# Mutating an antibody Fv against a sea star PTB domain

The target was an IRS-type PTB domain-containing protein from Asteroidea: MGGQQSTNGTDAYKVDIFGDSMRKKFDRGELKVTATHLCFVGAKNNFEWPLGDLKRFGQGKKVFSVELLDHNDILNTREVIFRSKSAQVICEDFREKLAALEESISRPAPETAPMVEAVS

The starting Fv was: VH: QVQLVQSGPEVKKPGASVKVSCKASGYKFRGYAISWVRQAPGQGLEWLGWISPRSGGTNYAQKFQGRVTMTTDTSTSTASMELRSLRSDDTAVYYCARVYIAVLGDTPIYDPNIFDPWGQGTLVTVSS VL: DIQMTQSPVSLSASVGDRVTITCRASQSVSHYLNWYQQKPGRAPKLLIYYYDTLQTGGPSRFSGRGSETEFSLTISSLQPEDFATYYCQQGRSEPLTFGQGTKLEIK

Here is the predicted structure of the unmutated complex.
């Protein structure tokens, strides 16, 4: 039973990508958050980072940023910044994919019975 | 409405333990982590640590290592923090707050520990 | 540990004034800086996150600036309901640390 939405869980977002300085755009392209990777396909450059190679992320009004475990020599930074009007949606998607990946790697703690949580 | 509702105030003697609970509603409990912060009377804010309900992963501030235990119960959407070997300078209001943290193996990835929302606070008084 | 130092510790100002509170980190926190407002007897409330982003529903008179080690919170036209203590908080490195607070009093 599939077919809930128009996508299969991977959306592409228009972004500008920045390295060490916000004064100079490094490239423009599309960002995708997959189940396992953060992927950028640009006019001149492609980048692909496993989600496990990321340390932190942040989100402002039009900015989504990630901090890498290791320095990226091409972007000359450990903090990669994406500018997009979709920054909040990108960050929500990123959080959802991280949570799903954590679930699949970690077995849930056996301390509770599975219960549907009531919300209102 | 996202809410965190905490257990009532506690009065304890030095050497005892206290357990403060924090019940979440209005969001997917397993979608976020819970952090604990305290505030002594007239003082600033001091971070104690966090727990992920997805993995059971925790990180405690070094000052509280060995004295604090954090747990969650997904079936009741409740996080708890136990502080042991209480001293008079543990008198404070203890807050829970929602944060986003994902733990992939040994590597935490977090949305810079933005605390939103906070519980109403639980006063813990430690006196002879 | 990253120490967060706020200035001033206490401030009195009049309705309509422009007020600026500063926050200095002992080492770079990049942009991982949040501001909270705490009224007496209440829990802190998130006001600004990621150094300059106003929380949904927050008053537009509040703005944040800065990067790395130097940050500020500005209230462009002070209102009576802005009486509170303001805390900055870094999210760059554990242990998470808060500034000591700035108590804002309305004249």
């Amino acid at each position: 039973m599939g077919g809930q939405q128009s996508t299969n869980g991977t959306d592409a977002y228009k972004v500008d990508i920045f390295g060490d300085s916000m004064r100079k755009k490094f490239d423009r392209g599309e960002l995708k958050v997959t189940a396992t990777h953060l992927c950028f396909v640009g006019a001149k450059n492609n980048f692909e980072w496993p989600l496990g190679d990321l340390k932190r992320f942040g989100q402002g009004k039009k900015v989504f940023s990630v901090e890498l475990l290791d320095h990226n020599d091409i972007l000359n930074t450990r903090e990669v910044i994406f500018r997009s009007k979709s920054a909040q949606v990108i960050c929500e998607d990123f959080r959802e994919k991280l949570a799903a990946l954590e679930e699949s790697i970690s077995r849930p703690a056996p301390e509770t019975a599975p219960m549907v949580e009531a919300v209102s | 409405q996202v809410q965190l509702v905490q257990s009532g105030p506690e009065v304890k003697k030095p050497g005892a333990s206290v357990k403060v609970s924090c019940k979440a509603s209005g969001y997917k409990f397993r979608g976020y982590a819970i952090s604990w912060v305290r505030q002594a009377p007239g003082q600033g804010l001091e971070w104690l640590g966090w727990i992920s309900p997805r993995s059971g992963g925790t990180n405690y501030a070094q000052k509280f290592q060995g004295r604090v235990t954090m747990t969650t119960d997904t079936s009741t959407s409740t996080a708890s923090m136990e502080l042991r070997s209480l001293r008079s300078d543990d008198t404070a209001v203890y807050y829970c707050a929602r944060v986003y943290i994902a733990v992939l193996g040994d590597t935490p990835i977090y949305d810079p520990n933005i605390f939103d929302p906070w519980g109403q606070g639980t006063l813990v008084t430690v006196s002879s | 540990d990253i120490q967060m130092t706020q200035s001033p510790v206490s401030l009195s100002a009049s309705v309509g004034d422009r007020v600026t509170i500063t926050c200095r980190a002992s080492q770079s926190v990049s942009h991982y800086l949040n501001w909270y407002q705490q009224k007496p007897g209440r829990a802190p409330k998130l006001l600004i996150y990621y150094y300059d982003t106003l929380q949904t529903g927050g008053p537009s008179r509040f703005s944040g600036r800065g990067s790395e080690t130097e940050f500020s919170l500005t209230i462009s036209s002070l209102q009576p309901e802005d009486f509170a203590t303001y805390y900055c908080q870094q999210g760059r490195s554990e242990p998470l640390t808060f500034g000591q607070g700035t108590k804002l009093e309305i004249k």

The Fv was modelled across a target strand running from K55 to Q59 and a helix bearing R95, L98, E102 and E103. CDR-H3 lay between them, around F57, while the light chain covered the strand and nearby S65, E67 and E79. Binder residues carry H: or L: and are numbered sequentially along each chain; target residues have no prefix. Every structure and outcome here was computed, and no affinity was measured.

1. The first candidate was H:D111Y/L:Y32S/L:R92Y. H:D111 lay against F57 and paired with R95, L:Y32 touched R56 and hydrogen-bonded to E79, and L:R92 bound the R56 backbone and paired with E67. Relative to the parent sequence, it was predicted to bind far worse. No reliable pose emerged, perhaps because two salt bridges and an aromatic contact were removed together.

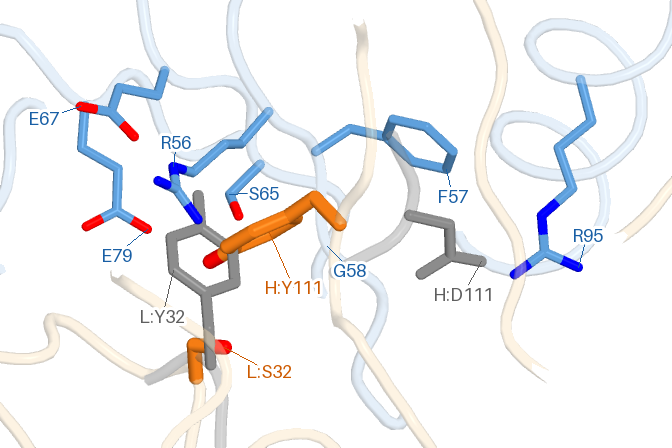
H:D111Y/L:Y32S near R56, F57, E79 and R95, with old side chains gray, new ones orange and target residues blue. The close-ups each come from a single predicted structure, whose polar contacts are dashed; the text follows the consensus of the predictions, so the two can differ.

2. In H:Y100W/H:I101R/L:Y32M, H:Y100 had contacted F57, R95 and L98 and hydrogen-bonded to the R95 backbone, H:I101 had grazed E102, and L:Y32 had met R56 and E79. Incorporating these mutations was expected to reduce affinity sharply. The pose shifted, and H:R101 found no steady partner. Tryptophan and methionine preserved the packing but lost both tyrosine hydrogen bonds, which may have contributed.

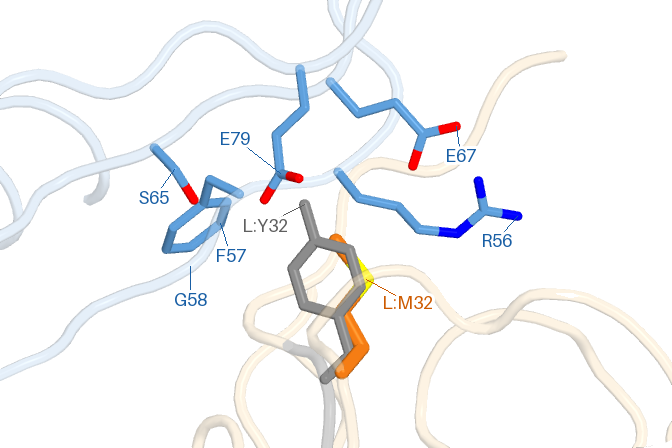
L:Y32M with R56, S65, E67 and E79.

3. Next came H:S52P/H:A102L/L:Y50F. H:S52 brushed E102, H:A102 rested on L98, and L:Y50 covered G58 to G60 and V63 while hydrogen-bonding to S65. With these changes, predicted binding was poorer. Phenylalanine kept the packing without the hydrogen bond, and leucine reached E102, but the Fv moved, costing H:R30 and H:R54 contacts with the helix. Added bulk or the proline might have displaced it.

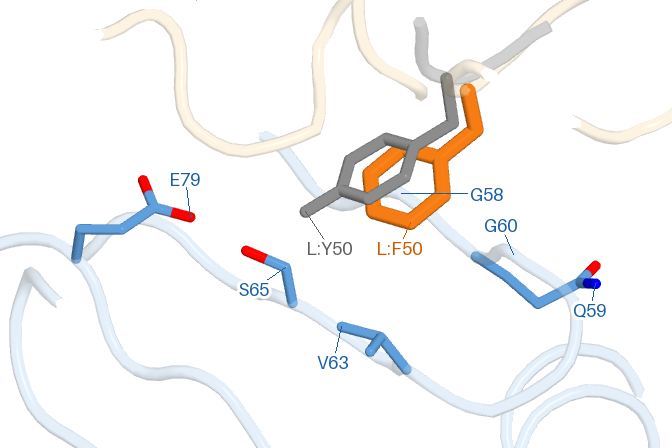
L:Y50F with G58, Q59, G60, V63 and S65.

4. H:P108E/H:D111T/L:T53F replaced a proline that skimmed K55, the aspartate paired with R95, and a threonine that sat against G60 and K61 and bonded to the K61 backbone. Against the parent sequence, modelled binding was much weaker. The complex was too uncertain to interpret, although phenylalanine lacks the hydroxyl of L:T53 and may have crowded that loop.

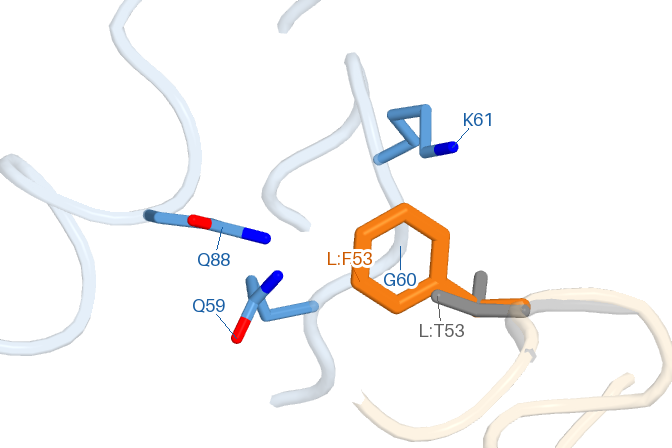
L:T53F laid onto the parent pose, with Q59, G60 and K61.

5. H:R54Y/H:T107R altered H:R54, which lay along A99, E102 and E103 and formed a salt bridge with E102, and H:T107, which touched L69. The pair was predicted to lower affinity greatly, and gave no dependable pose. Tyrosine could not have supplied a countercharge for the acidic helix, but the new arginine may also have fitted badly.

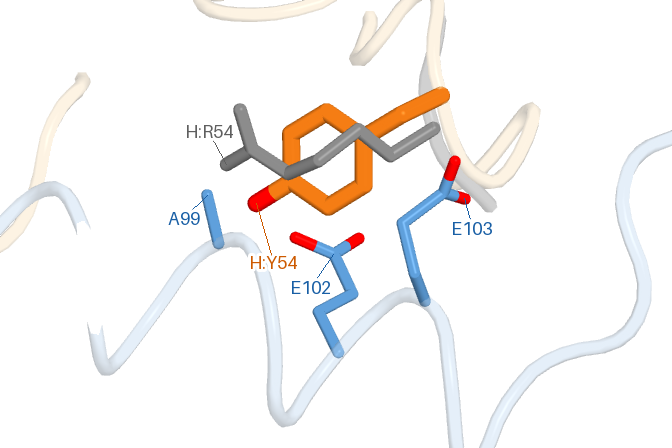
H:R54Y laid onto the parent pose, with A99, E102 and E103.

6. H:S52R/H:P108F/L:Y50F changed two residues marginally in contact with E102 and K55, plus the tyrosine bonded to S65. Binding to the target was computed to be far poorer, and the model did not settle on an arrangement. Two large side chains in place of small ones may have been hard to accommodate.

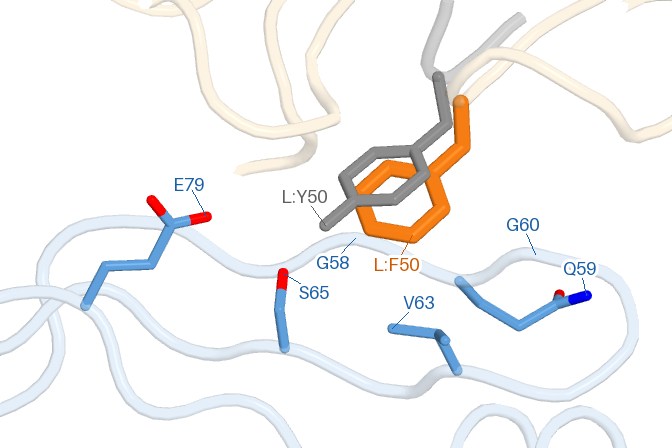
L:Y50F among G58, Q59, G60, V63 and S65.

7. Before H:R30N/H:Y100R/L:T53S, H:R30 paired with E103, H:Y100 sat against F57, R95 and L98, and L:T53 held the K61 backbone. Compared with the parent sequence, this candidate was predicted to bind much worse. Its placement was uncertain. One plausible cause was that arginine at H:100 brought positive charge to R95 while removing a ring from a largely hydrophobic patch.

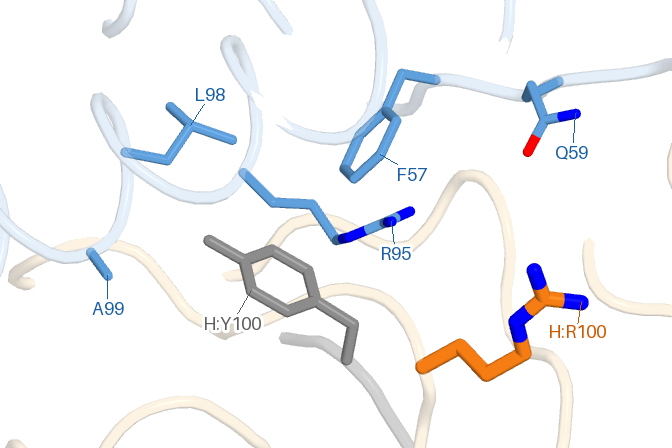
H:Y100R laid onto the parent pose, with F57, R95 and L98.

8. H:G26D/L:S30E/L:Y50D replaced a glycine with no steady target contact, a serine hydrogen-bonded to E79, and the tyrosine spanning G58 to G60, V63 and S65. These mutations were expected to cut affinity heavily. No trustworthy complex resulted. Glutamate beside E79 would probably have been repelled, and aspartate could hardly have covered the tyrosine's footprint.

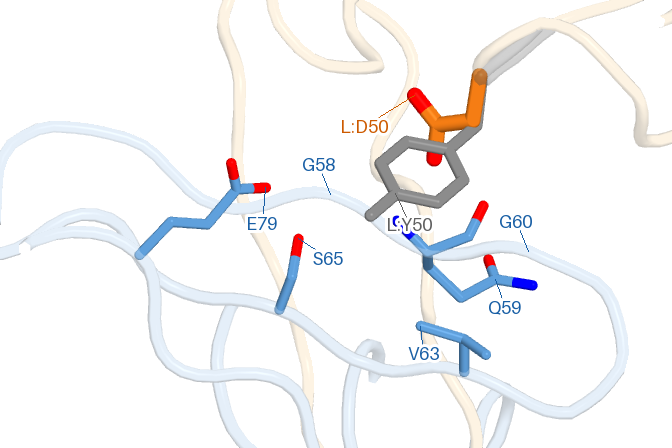
L:Y50D laid onto the parent pose, with Q59, G60, V63 and S65.

9. In H:I109E/L:Y49F/L:R92N, the isoleucine had nestled among L54, F57 and L98, the tyrosine had touched Q59, and the arginine had engaged R56 and E67. With these substitutions, predicted binding was far poorer, and no pose was convincing. Burying a carboxylate among hydrophobic residues was a likely penalty, as was losing the E67 salt bridge.

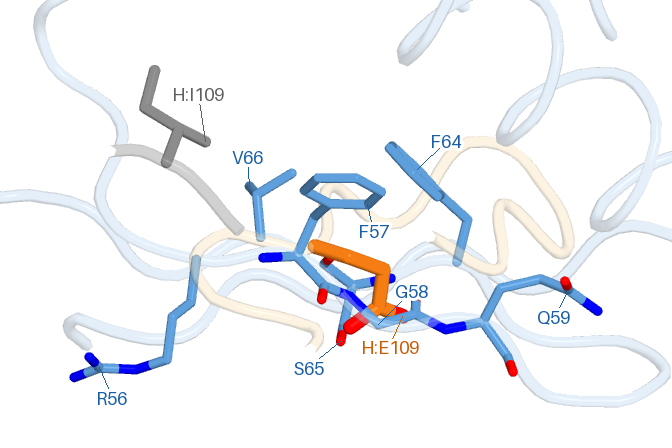
H:I109E laid onto the parent pose, with R56, F57 and G58.

10. H:G57Y/L:Y32W/L:R92K changed a glycine without steady contacts, the tyrosine at R56 and E79, and the arginine that paired with E67 but also sat near the like-charged R56. Relative to the parent sequence, it was predicted to bind better, and it became the new parent. L:W32 spread over R56, F57, G58 and S65 and hydrogen-bonded to E67. L:K92 kept the backbone bond and salt bridge without the close approach of like charges. Broader packing and less repulsion could each have helped; H:Y57 made no lasting contact.

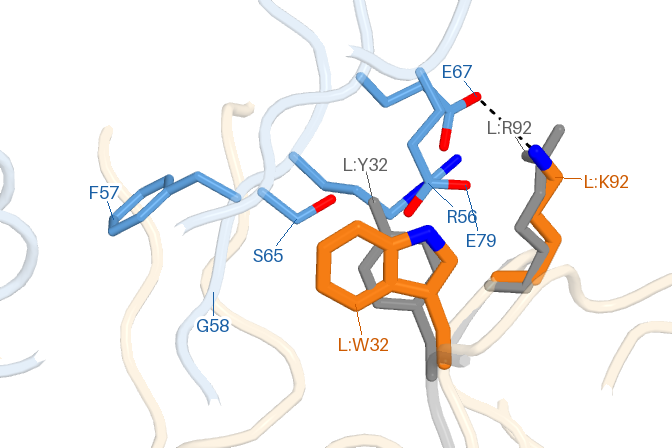
L:Y32W/L:R92K with R56, F57, G58, S65 and E67.

11. In this parent, H:T107 had no steady partner, while H:D111 still touched F57 and paired with R95. Incorporating H:T107N/H:D111L was predicted to reduce affinity greatly. Asparagine hydrogen-bonded to the backbone of G52 and L54, and leucine stayed against F57. In this loop, the new bonds apparently did not make up for the lost salt bridge.

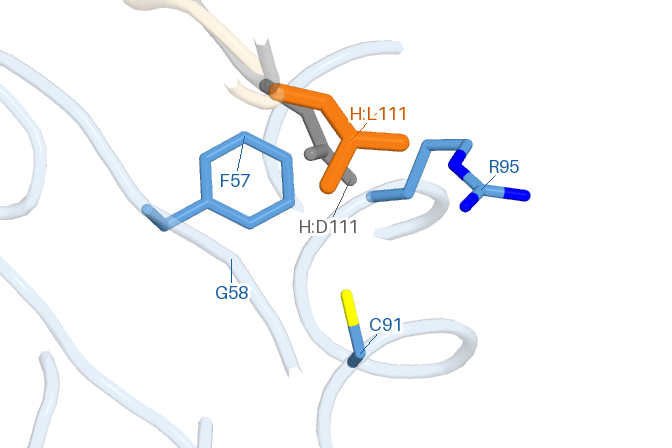
H:D111L with F57, C91 and R95.

12. H:R30T/H:T107N combined the same change at the uncommitted H:T107 with replacement of H:R30, which paired with E103 but lay near the target's R107. Binding was computed to be poorer. H:N107 again reached the G52 and L54 backbone, but H:T30 made no steady contact and H:R54 lost its packing against E103. A looser hold on the helix may have been responsible.

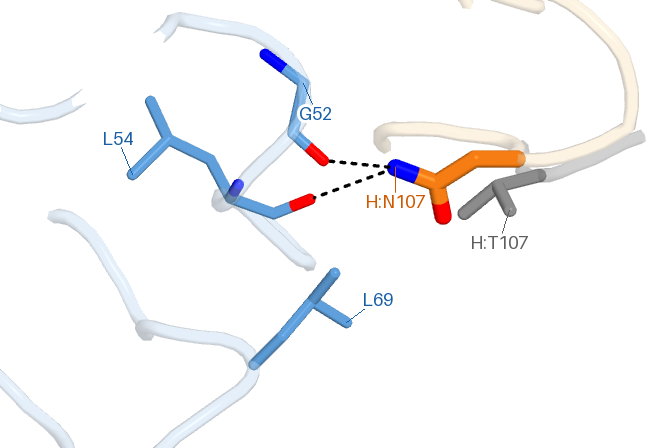
H:T107N with G52, L54 and L69.

13. H:T107N/H:D111L/H:P112G again changed the free threonine and the aspartate at F57 and R95, and also replaced a proline resting on R56. Against the parent sequence, modelled binding was better, and all three mutations were carried forward. The pose shifted. H:G112 made a main-chain hydrogen bond with F57, H:L111 lay against F57, and H:N107 added L69 to its backbone partners. Only the glycine distinguished this from candidate 11, so it made the difference in this background, probably by supplying flexibility and the amide hydrogen that proline lacks. The gain came despite losing the H:R30 and H:D111 salt bridges and the H:Y100 hydrogen bond.

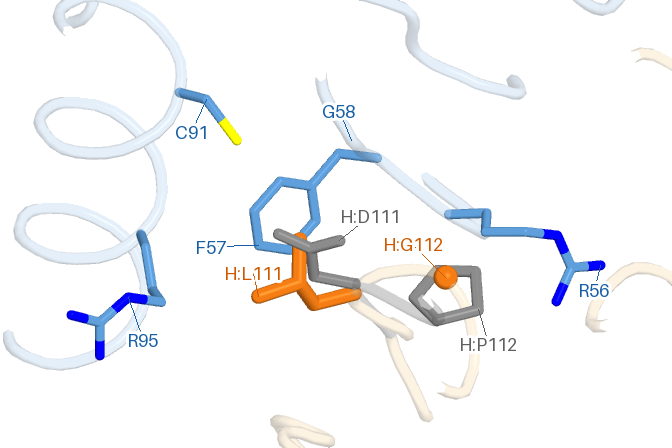
H:D111L/H:P112G with R56, F57, G58 and R95.

14. H:L104I/H:I114K changed a leucine set against L98, L101 and E102, and an isoleucine with no steady target contact. The pair was predicted to boost affinity and entered the parent sequence. H:I104 kept those neighbours and added G52 and I105, while H:I109 also reached G52. The branched side chain may have filled the space beside the helix better, though an indirect effect of H:K114, which stayed off the target, could not be excluded.

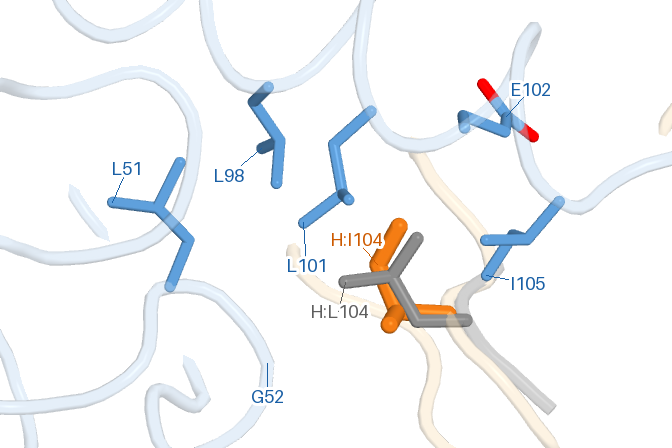
H:L104I with G52, L98, L101, E102 and I105.

15. H:Y100D/L:Y50T replaced one tyrosine against F57 and R95 and another that covered Q59, G60, V63 and S65 and hydrogen-bonded to S65. With these mutations, predicted binding was much poorer. Aspartate formed a salt bridge with R95 but left F57, and threonine held only Q59, including a backbone hydrogen bond. The new polar contacts seemed a poor exchange for two aromatic surfaces.

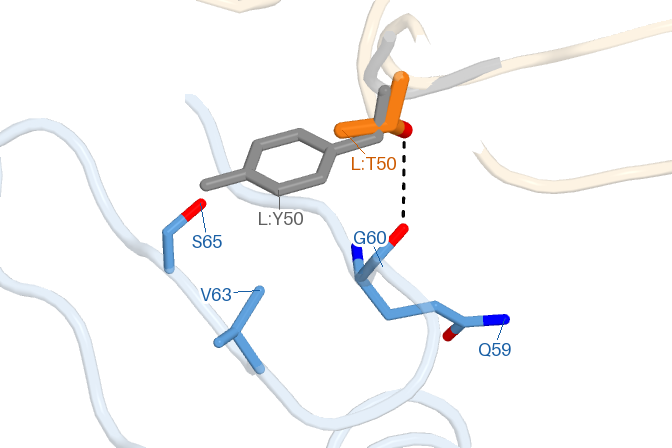
L:Y50T with Q59, G60, V63 and S65.

Candidate 14 was the best overall, with a confidently modelled interface and far better predicted binding than the start. It carried H:G57Y/H:L104I/H:T107N/H:D111L/H:P112G/H:I114K/L:Y32W/L:R92K.

Its sequence was: VH: QVQLVQSGPEVKKPGASVKVSCKASGYKFRGYAISWVRQAPGQGLEWLGWISPRSGYTNYAQKFQGRVTMTTDTSTSTASMELRSLRSDDTAVYYCARVYIAVIGDNPIYLGNKFDPWGQGTLVTVSS VL: DIQMTQSPVSLSASVGDRVTITCRASQSVSHWLNWYQQKPGRAPKLLIYYYDTLQTGGPSRFSGRGSETEFSLTISSLQPEDFATYYCQQGKSEPLTFGQGTKLEIK

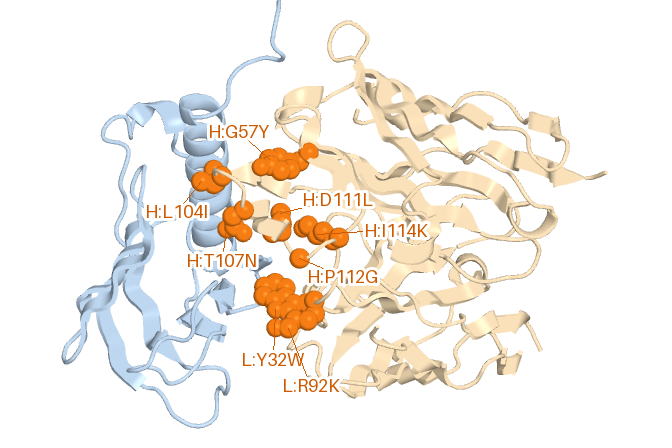
The final complex, with the target pale blue, the binder pale orange and side chains that differ from the start as orange spheres.

The predictions favored a CDR-H3 that paired its backbone with the target strand, through H:Y110 at K55 and F57 and a glycine at H:112. They favored hydrophobic side chains around F57, L98 and L101, supplied by H:Y100, H:A102, H:I104, H:I109 and H:L111, with H:N107 bonding to the G52 and L54 backbone. Leucine at H:111 was favorable only in the company of that glycine.

On the light chain, the preferred design laid broad aromatics, L:W32 and L:Y50, over the strand, with the hydroxyls of L:Y50 and L:T53 placed to meet S65 and the K61 backbone. Positive charges met the acidic flanks: H:R54 at E102 and E103, and L:K92 at E67 and E79. Although these mutations were only tried in combination, the predictions argued against burying charge at H:109, placing an acid beside E79, removing the positive charge at H:54 or L:92, and trading the rings at H:100, L:32 or L:50 for small or charged side chains.